Engineer: The target is a WGR domain-containing protein from Anaerolineaceae: MHLPGERLCYNLSMLMIKFVPEQKMARFYEVHVQSTLLDSHAVVCTWGSIKNGYHRVRMIKTQSIDEAEKIAKRIIQKKTKKGYAEMGP

The starting nanobody, numbered sequentially along its chain, is: QVQLQESGGGLVQSGGSLRLSCAASRNILSFLMMGWYRQAPGNQRELVASIFRNGFTVYVDSVKGRFTISRDIAENTVYLQMNSLNPEDTAVYYCKGIDPTLGGSQSYWGKGTQVTVSS

Backbone model:
Amino acid sequence: MHLPGERLCYNLSMLMIKFVPEQKMARFYEVHVQSTLLDSHAVVCTWGSIKNGYHRVRMIKTQSIDEAEKIAKRIIQKKTKKGYAEMGP
Amino acid sequence: QVQLQESGGGLVQSGGSLRLSCAASRNILSFLMMGWYRQAPGNQRELVASIFRNGFTVYVDSVKGRFTISRDIAENTVYLQMNSLNPEDTAVYYCKGIDPTLGGSQSYWGKGTQVTVSS
């Protein structure tokens, strides 16, 4: 279904975690850039609480993958300033 | 149409081990996060362990060092290896997946598998 230029691994993706020690819980925030065959580009943000699994999703449609990546990087910067840490394996 | 099917629960003596499996009806990397939650009678459903799409894992303190979440991407299956079980681990264990696709957030739950740890 996906073409090579529109694969998920081509797009920016970042998982961020903020630990809240008093609540013994972590909040997550994930940002990724999504593209489809018909020039549909978006920044998809998913966030919530790991404790109960509650989450929300927001989509920001853009005109190009470059615009989407620019927005995603700005969101990542903003969240890291608020105490979210970028997480890898 | 997404299905999560747990298996591997049962009755085990304190100190024993069990391995839970959660088979997904689609590519597990399509979920942002998959995880195990549990609910004992009279309690809220609570996180046990989760694994994010990028491989990052989270455990609650009460199971850290005893439980291991893992996955087999080729088999579309997430596992929970549970060692050194004690009666406080008795609960129904649920598999959950979070799908970040458009059209609103979707989360999927399995039907649950009972784990009973006897003294």

Analyst: Every structure and binding outcome here is computed, not measured.

Engineer: Would L102Y, in CDR3, make the binder better?

Analyst: Probably not; predicted binding looks unchanged. The binder's Leu102 rests against target Met59, and tyrosine keeps that contact while also reaching Val44. There seems to be room for a ring, but it brings no clear benefit. The starting design remains the running best.

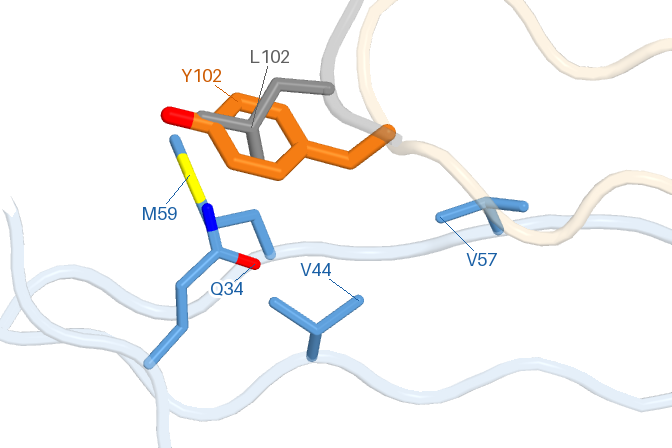
L102Y near target Val44 and Met59, with the old side chain in gray, the new one in orange and target residues in blue. Only one of the repeated predictions is pictured each time, with dashes for its possible hydrogen bonds; the text follows the consensus of the predictions, so the two can differ.

Engineer: For F56M/I98V, in which direction does binding move?

Analyst: Downward in the prediction, and the variant cannot be placed on the target with confidence. In the running best, CDR2's Phe56 covers target Leu15, Ile17 and Met87, while CDR3's Ile98 meets target Phe28 and His55. Swapping a flat ring for a flexible chain and shortening the isoleucine could each weaken hydrophobic packing, so neither mutation can be singled out.

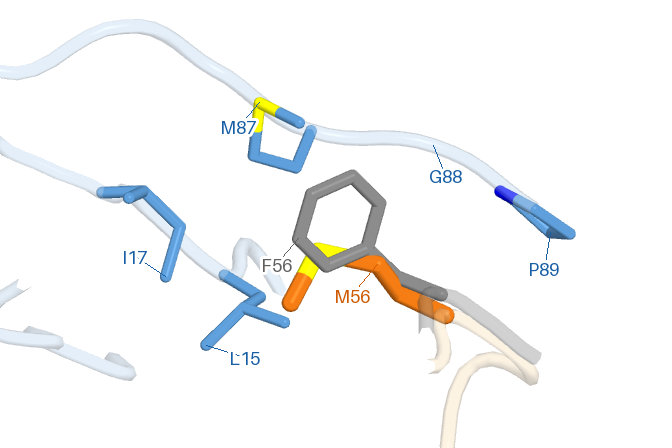
F56M beside target Leu15, Ile17 and Met87.

Engineer: Where does S105D/Q106N, both in CDR3, land relative to the running best?

Analyst: On par, as modelled, so it is not kept. The binder's Ser105 lies against target His55 and hydrogen-bonds to its backbone, whereas aspartate makes no lasting contact. Gln106 only grazes His55, and asparagine grazes both His55 and Val57. The serine's hydrogen bond appears dispensable in this design.

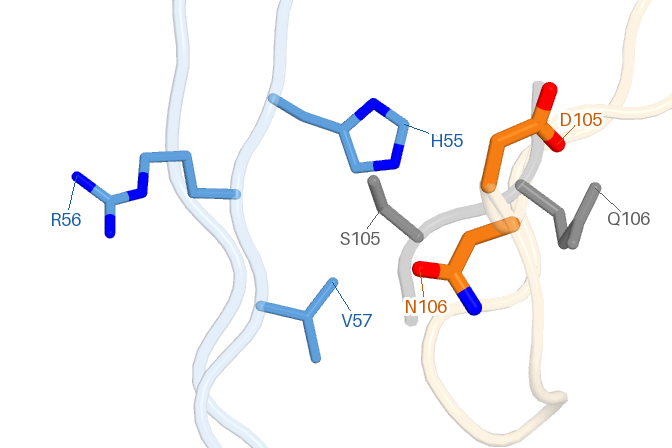
S105D/Q106N near target His55, Arg56 and Val57.

Engineer: What is the expected effect of F52H/L102I?

Analyst: It is expected to diminish binding, and no reliable bound arrangement emerges. Phe52, in CDR2, normally sits among target Leu15, Ile17, Phe28 and Ile50. A smaller, more polar histidine plausibly suits that greasy patch poorly. But isoleucine also changes the shape of the binder residue facing target Met59, so the cause is unresolved.

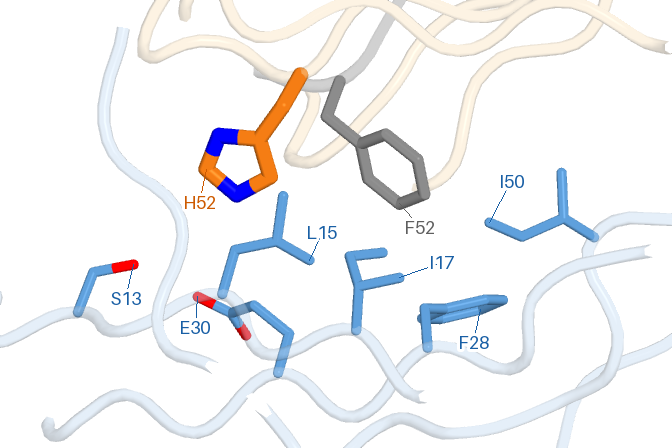
F52H among target Leu15, Ile17, Phe28 and Ile50.

Engineer: How's binding affected by S107E?

Analyst: It isn't, really, according to the prediction. Serine and glutamate at this CDR3 position both just brush target His55, and the added charge finds no salt bridge. The starting design stays.

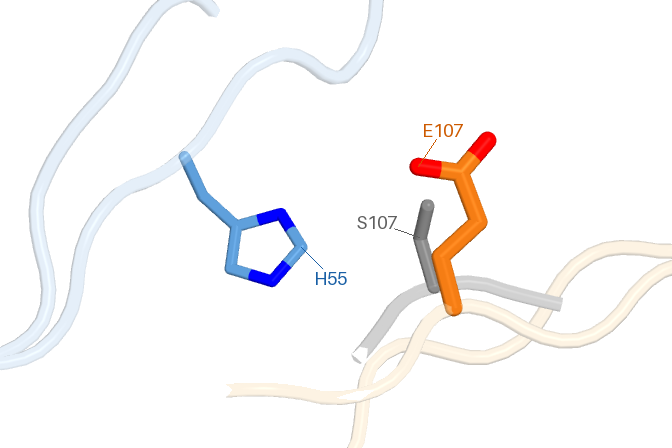
S107E next to target His55.

Engineer: Would L29S/S107E make the binder better?

Analyst: Probably, yes, and by a large predicted margin. It becomes the running best. Glu107 now sits firmly against target His55, while CDR1 position 29 has no lasting target contact as leucine or serine. The binder's Arg53 gains target His32 and its Pro100 gains Val57, though contacts with target Asn52, Gly53 and Met59 fade.

Since S107E alone made no difference, L29S seems to matter, by itself or together with the glutamate. It may change how CDR1 settles, but the contacts do not explain so large a gain.

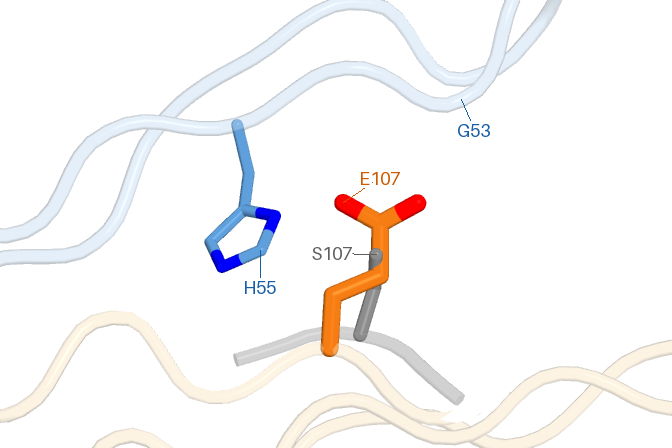
S107E beside target Gly53 and His55.

Engineer: Which way does binding go with G103W?

Analyst: Downward: modelled binding deteriorates. Gly103, in CDR3, skims target Val57 and Met59, but the much larger tryptophan finds no stable contact. The binder's Leu102 picks up target Gln34, Thr36 and Met59, while Pro100 loses Val57. That suggests a rearranged loop, perhaps because its preferred shape depends on glycine's backbone freedom.

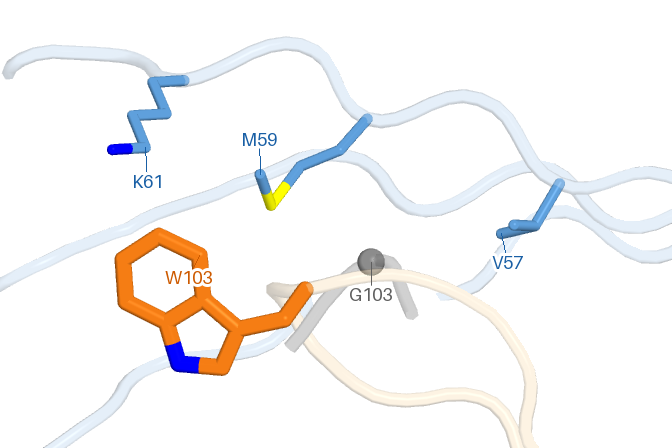
G103W near target Val57, Met59 and Lys61.

Engineer: Where does G103S/Q106A land against the running best?

Analyst: Below it, in the prediction. Both CDR3 positions lose their light contact with the target. The binder's Leu102 again gains target Gln34 and Met59, while Pro100 loses Thr46 and Val57, and Arg53 loses His32. A similar shift with a residue as small as serine fits a need for glycine, although Q106A may contribute.

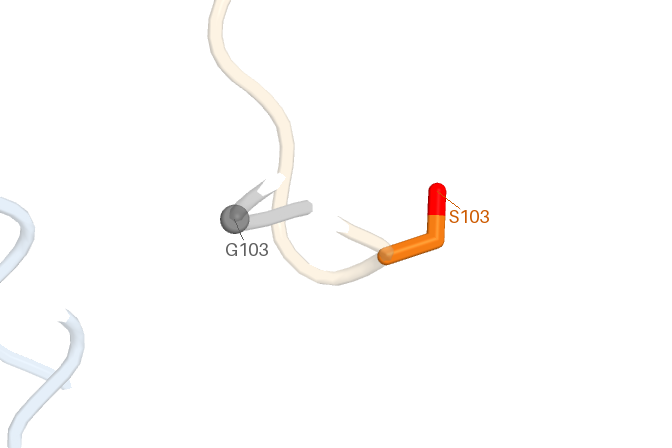
G103S, with the old binder laid onto the new pose and no target residue close enough to draw.

Engineer: What effect should I expect from L102V?

Analyst: It is expected to diminish binding. Leu102 now only grazes target Met59, and valine actually makes fuller contact, with Gln34 and Met59. However, the binder's Pro100 loses target Thr46. Valine branches close to the backbone and may shift the loop, so extra contact at one position need not help the whole interface.

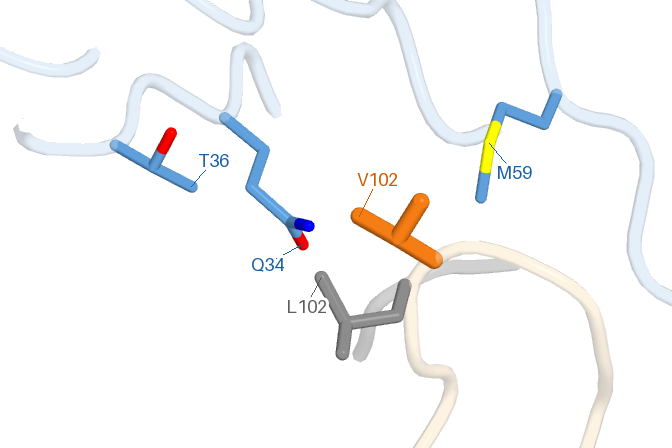
L102V near target Gln34, Thr36 and Met59.

Engineer: How's binding affected by G104V?

Analyst: Positively, the prediction says, and this becomes the running best. Like the glycine, the CDR3 valine only skims target Val57. The changes lie elsewhere: the binder's Ser105 settles against target His55, and its framework Tyr37 loses Gly53. Valine may restrict the loop to a useful shape, since it adds little contact of its own.

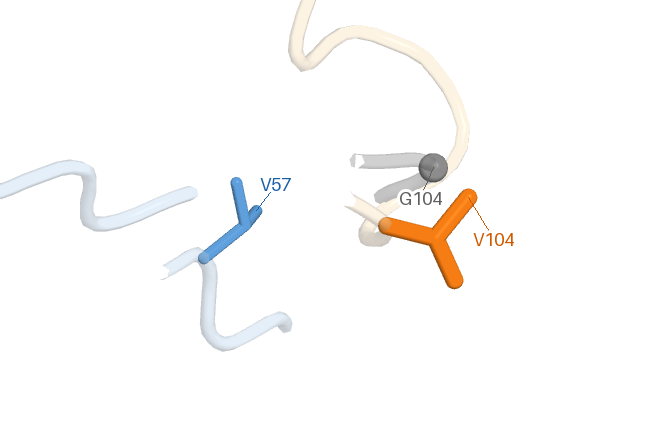
G104V beside target Val57.

Engineer: Would S50T/E107K improve the binder?

Analyst: Probably not; it looks unchanged in the prediction and is set aside. In CDR2, threonine just reaches target Ile50, where serine had no regular contact, and the binder's Met33 gains target Phe28. Lys107 leans on target His55 as glutamate did. Tolerating this reversal suggests that a negative charge is not essential there.

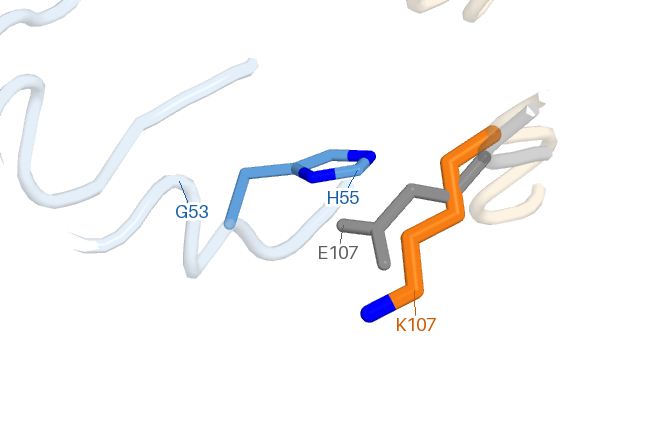
E107K near target Gly53 and His55.

Engineer: For S50T/R53K, what is the direction of any change?

Analyst: No directional change is predicted, so the running best stands. CDR2's Arg53 forms a salt bridge with target Glu30 and lies against His32. Lysine keeps the charge but loses both, only brushing target Tyr10. Thr50 again grazes target Ile50. Elsewhere, the binder gains contacts through Met33, Tyr37 and Phe52 and loses some through Leu32 and Pro100. Either the salt bridge contributes little or the gains offset it.

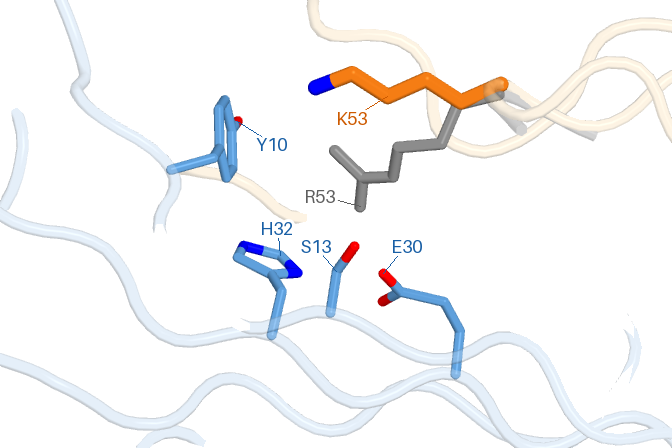
R53K among target Tyr10, Glu30 and His32.

Engineer: Where does L32V/L102Y land?

Analyst: Above the running best in predicted binding, and both mutations are carried forward. In CDR1, Leu32 touches target Phe28, Glu30 and Thr46, and the shorter valine keeps Glu30 and Thr46. Tyr102 grazes target Met59 as leucine did, while the binder's Pro100 moves from target Thr46 to Val44. A smaller residue at 32 may let the loops seat differently. L102Y was neutral in the starting design, but neither mutation is isolated in this one.

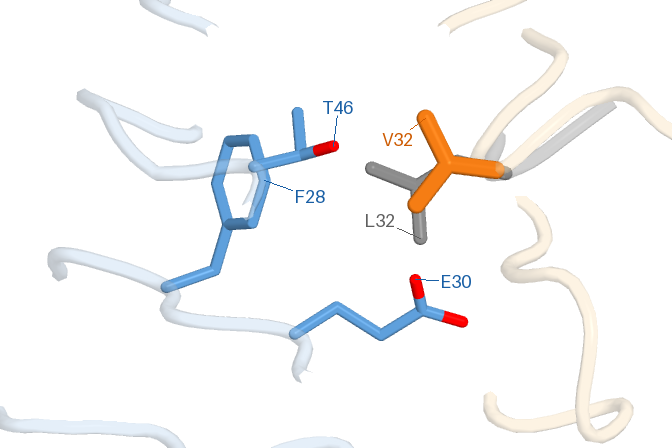
L32V beside target Phe28, Glu30 and Thr46.

Engineer: What is the expected effect of I98R/E107S?

Analyst: It is expected to diminish binding sharply, and the binder shifts on the target. Arginine gives up Ile98's contact with target His55 for a salt bridge with Glu30, and Ser107 loses the glutamate's light touch on Gly53 and His55. The binder's Val32, Arg53 and Phe56 lose target Thr46, His32 and Leu15, respectively, despite gains at its Leu47 and Phe52. A long, charged side chain may disrupt this site more than its salt bridge repays, though E107S could share the cost.

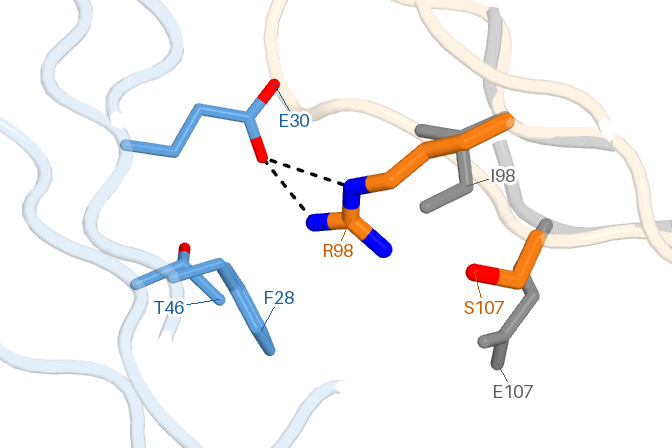
I98R/E107S with target Phe28, Glu30 and Thr46, the old binder laid onto the new pose.

Engineer: How's binding affected by I98Y/Y102F?

Analyst: Negatively, as computed. Tyr98 keeps target His55 and adds Thr46, and the binder's Met33 also reaches His55. But its Ser105 loses both its hydrogen bond and its packing with that histidine. Phe102 skims target Met59 just as tyrosine did. The ring at 98 may crowd the area around His55, though losing the hydroxyl at 102 could also matter.

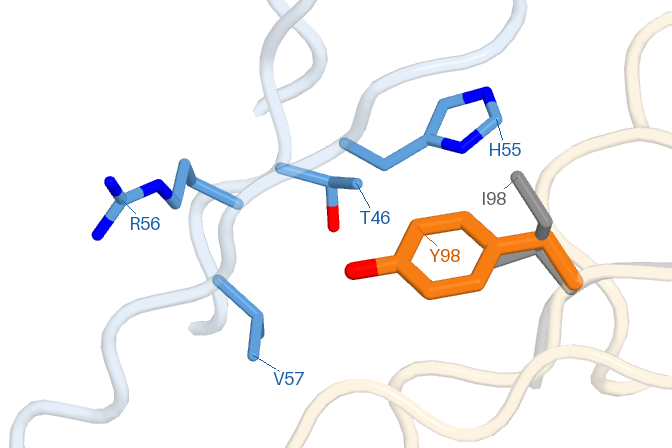
I98Y near target Thr46, His55 and Val57.

Engineer: Would V32S make the binder better?

Analyst: Probably not; predicted binding looks unchanged, and valine stays. Serine keeps target Thr46 but lets go of Glu30, against which the binder's Arg53 now packs. This CDR1 position apparently does not need a hydrophobic side chain.

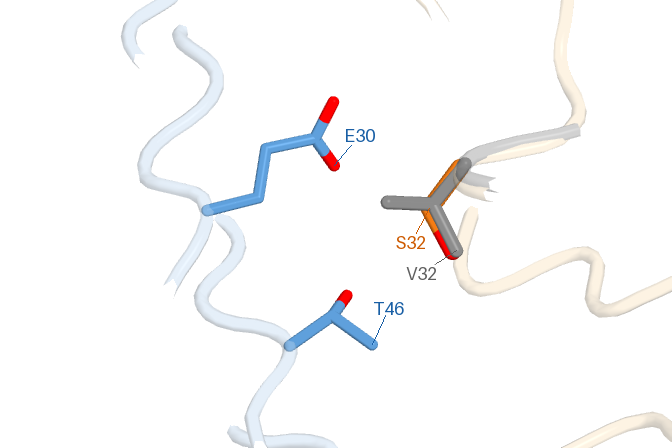
V32S beside target Glu30 and Thr46.

Engineer: For P100A/G103D, which way does binding move?

Analyst: Downward in the prediction. The binder's Pro100 spans target Val44 and Val57, but alanine holds only Val57. Asp103 grazes target Met59 and loses the glycine's touch on Val57. The binder's Thr101 loses its backbone hydrogen bond to target Gln34, and Ser105 loses packing with His55, although Tyr102 gains Thr36. Proline and glycine both shape a backbone, so either mutation could unsettle CDR3.

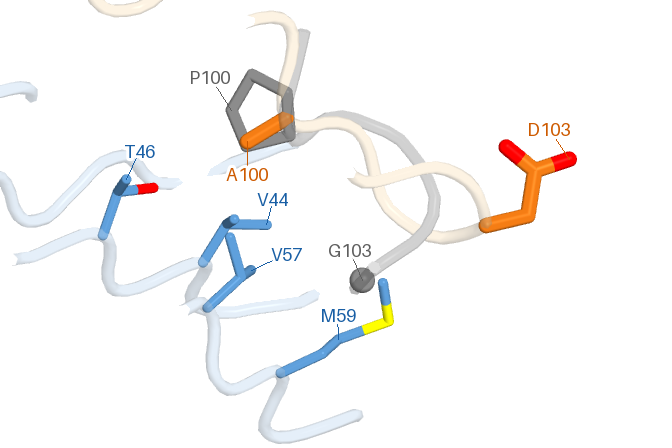
P100A/G103D near target Val44, Val57 and Met59.

Engineer: Which design is best overall?

Analyst: The one carrying L29S/L32V/L102Y/G104V/S107E. It has a confidently modelled interface and is predicted to bind far better than the start. Its sequence is: QVQLQESGGGLVQSGGSLRLSCAASRNISSFVMMGWYRQAPGNQRELVASIFRNGFTVYVDSVKGRFTISRDIAENTVYLQMNSLNPEDTAVYYCKGIDPTYGVSQEYWGKGTQVTVSS

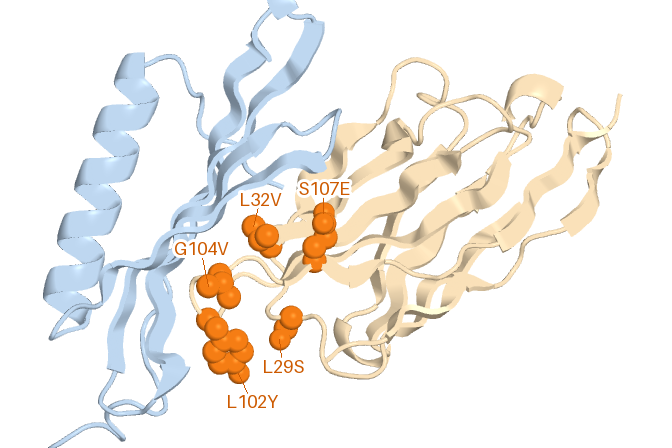
The final complex, with the target in pale blue, the binder in pale orange and side chains that differ from the start as orange spheres.

Engineer: What does this target want from a binder?

Analyst: The predictions favor hydrophobic cover for the target's Leu15, Phe28, Ile50 and Met87, supplied by the binder's aromatic Phe52 and Phe56, with Leu47 and Val58 also meeting Ile50. Along the target's strands, they favor a compact aliphatic Ile98 against His55 and Pro100 against Val44 and Val57. Hydrogen bonds link binder Asn54, Lys96, Thr101 and Ser105 to target Met87, Gly53, Gln34 and His55, respectively. Binder Arg53 pairs with target Glu30, though that bridge appears replaceable.

Binder residues with little or no contact matter too. The favored design has serine at 29, glycine at 103 and valine at 104. Position 32 accepts a small side chain, polar or not, and 107 tolerates either charge.

The predictions argue against tryptophan at 103 and valine at 102. With less certainty, because these mutations came in pairs, they also discourage other replacements of Gly103, changes to Phe52, Phe56 or Pro100, and smaller, bulkier or charged residues at 98.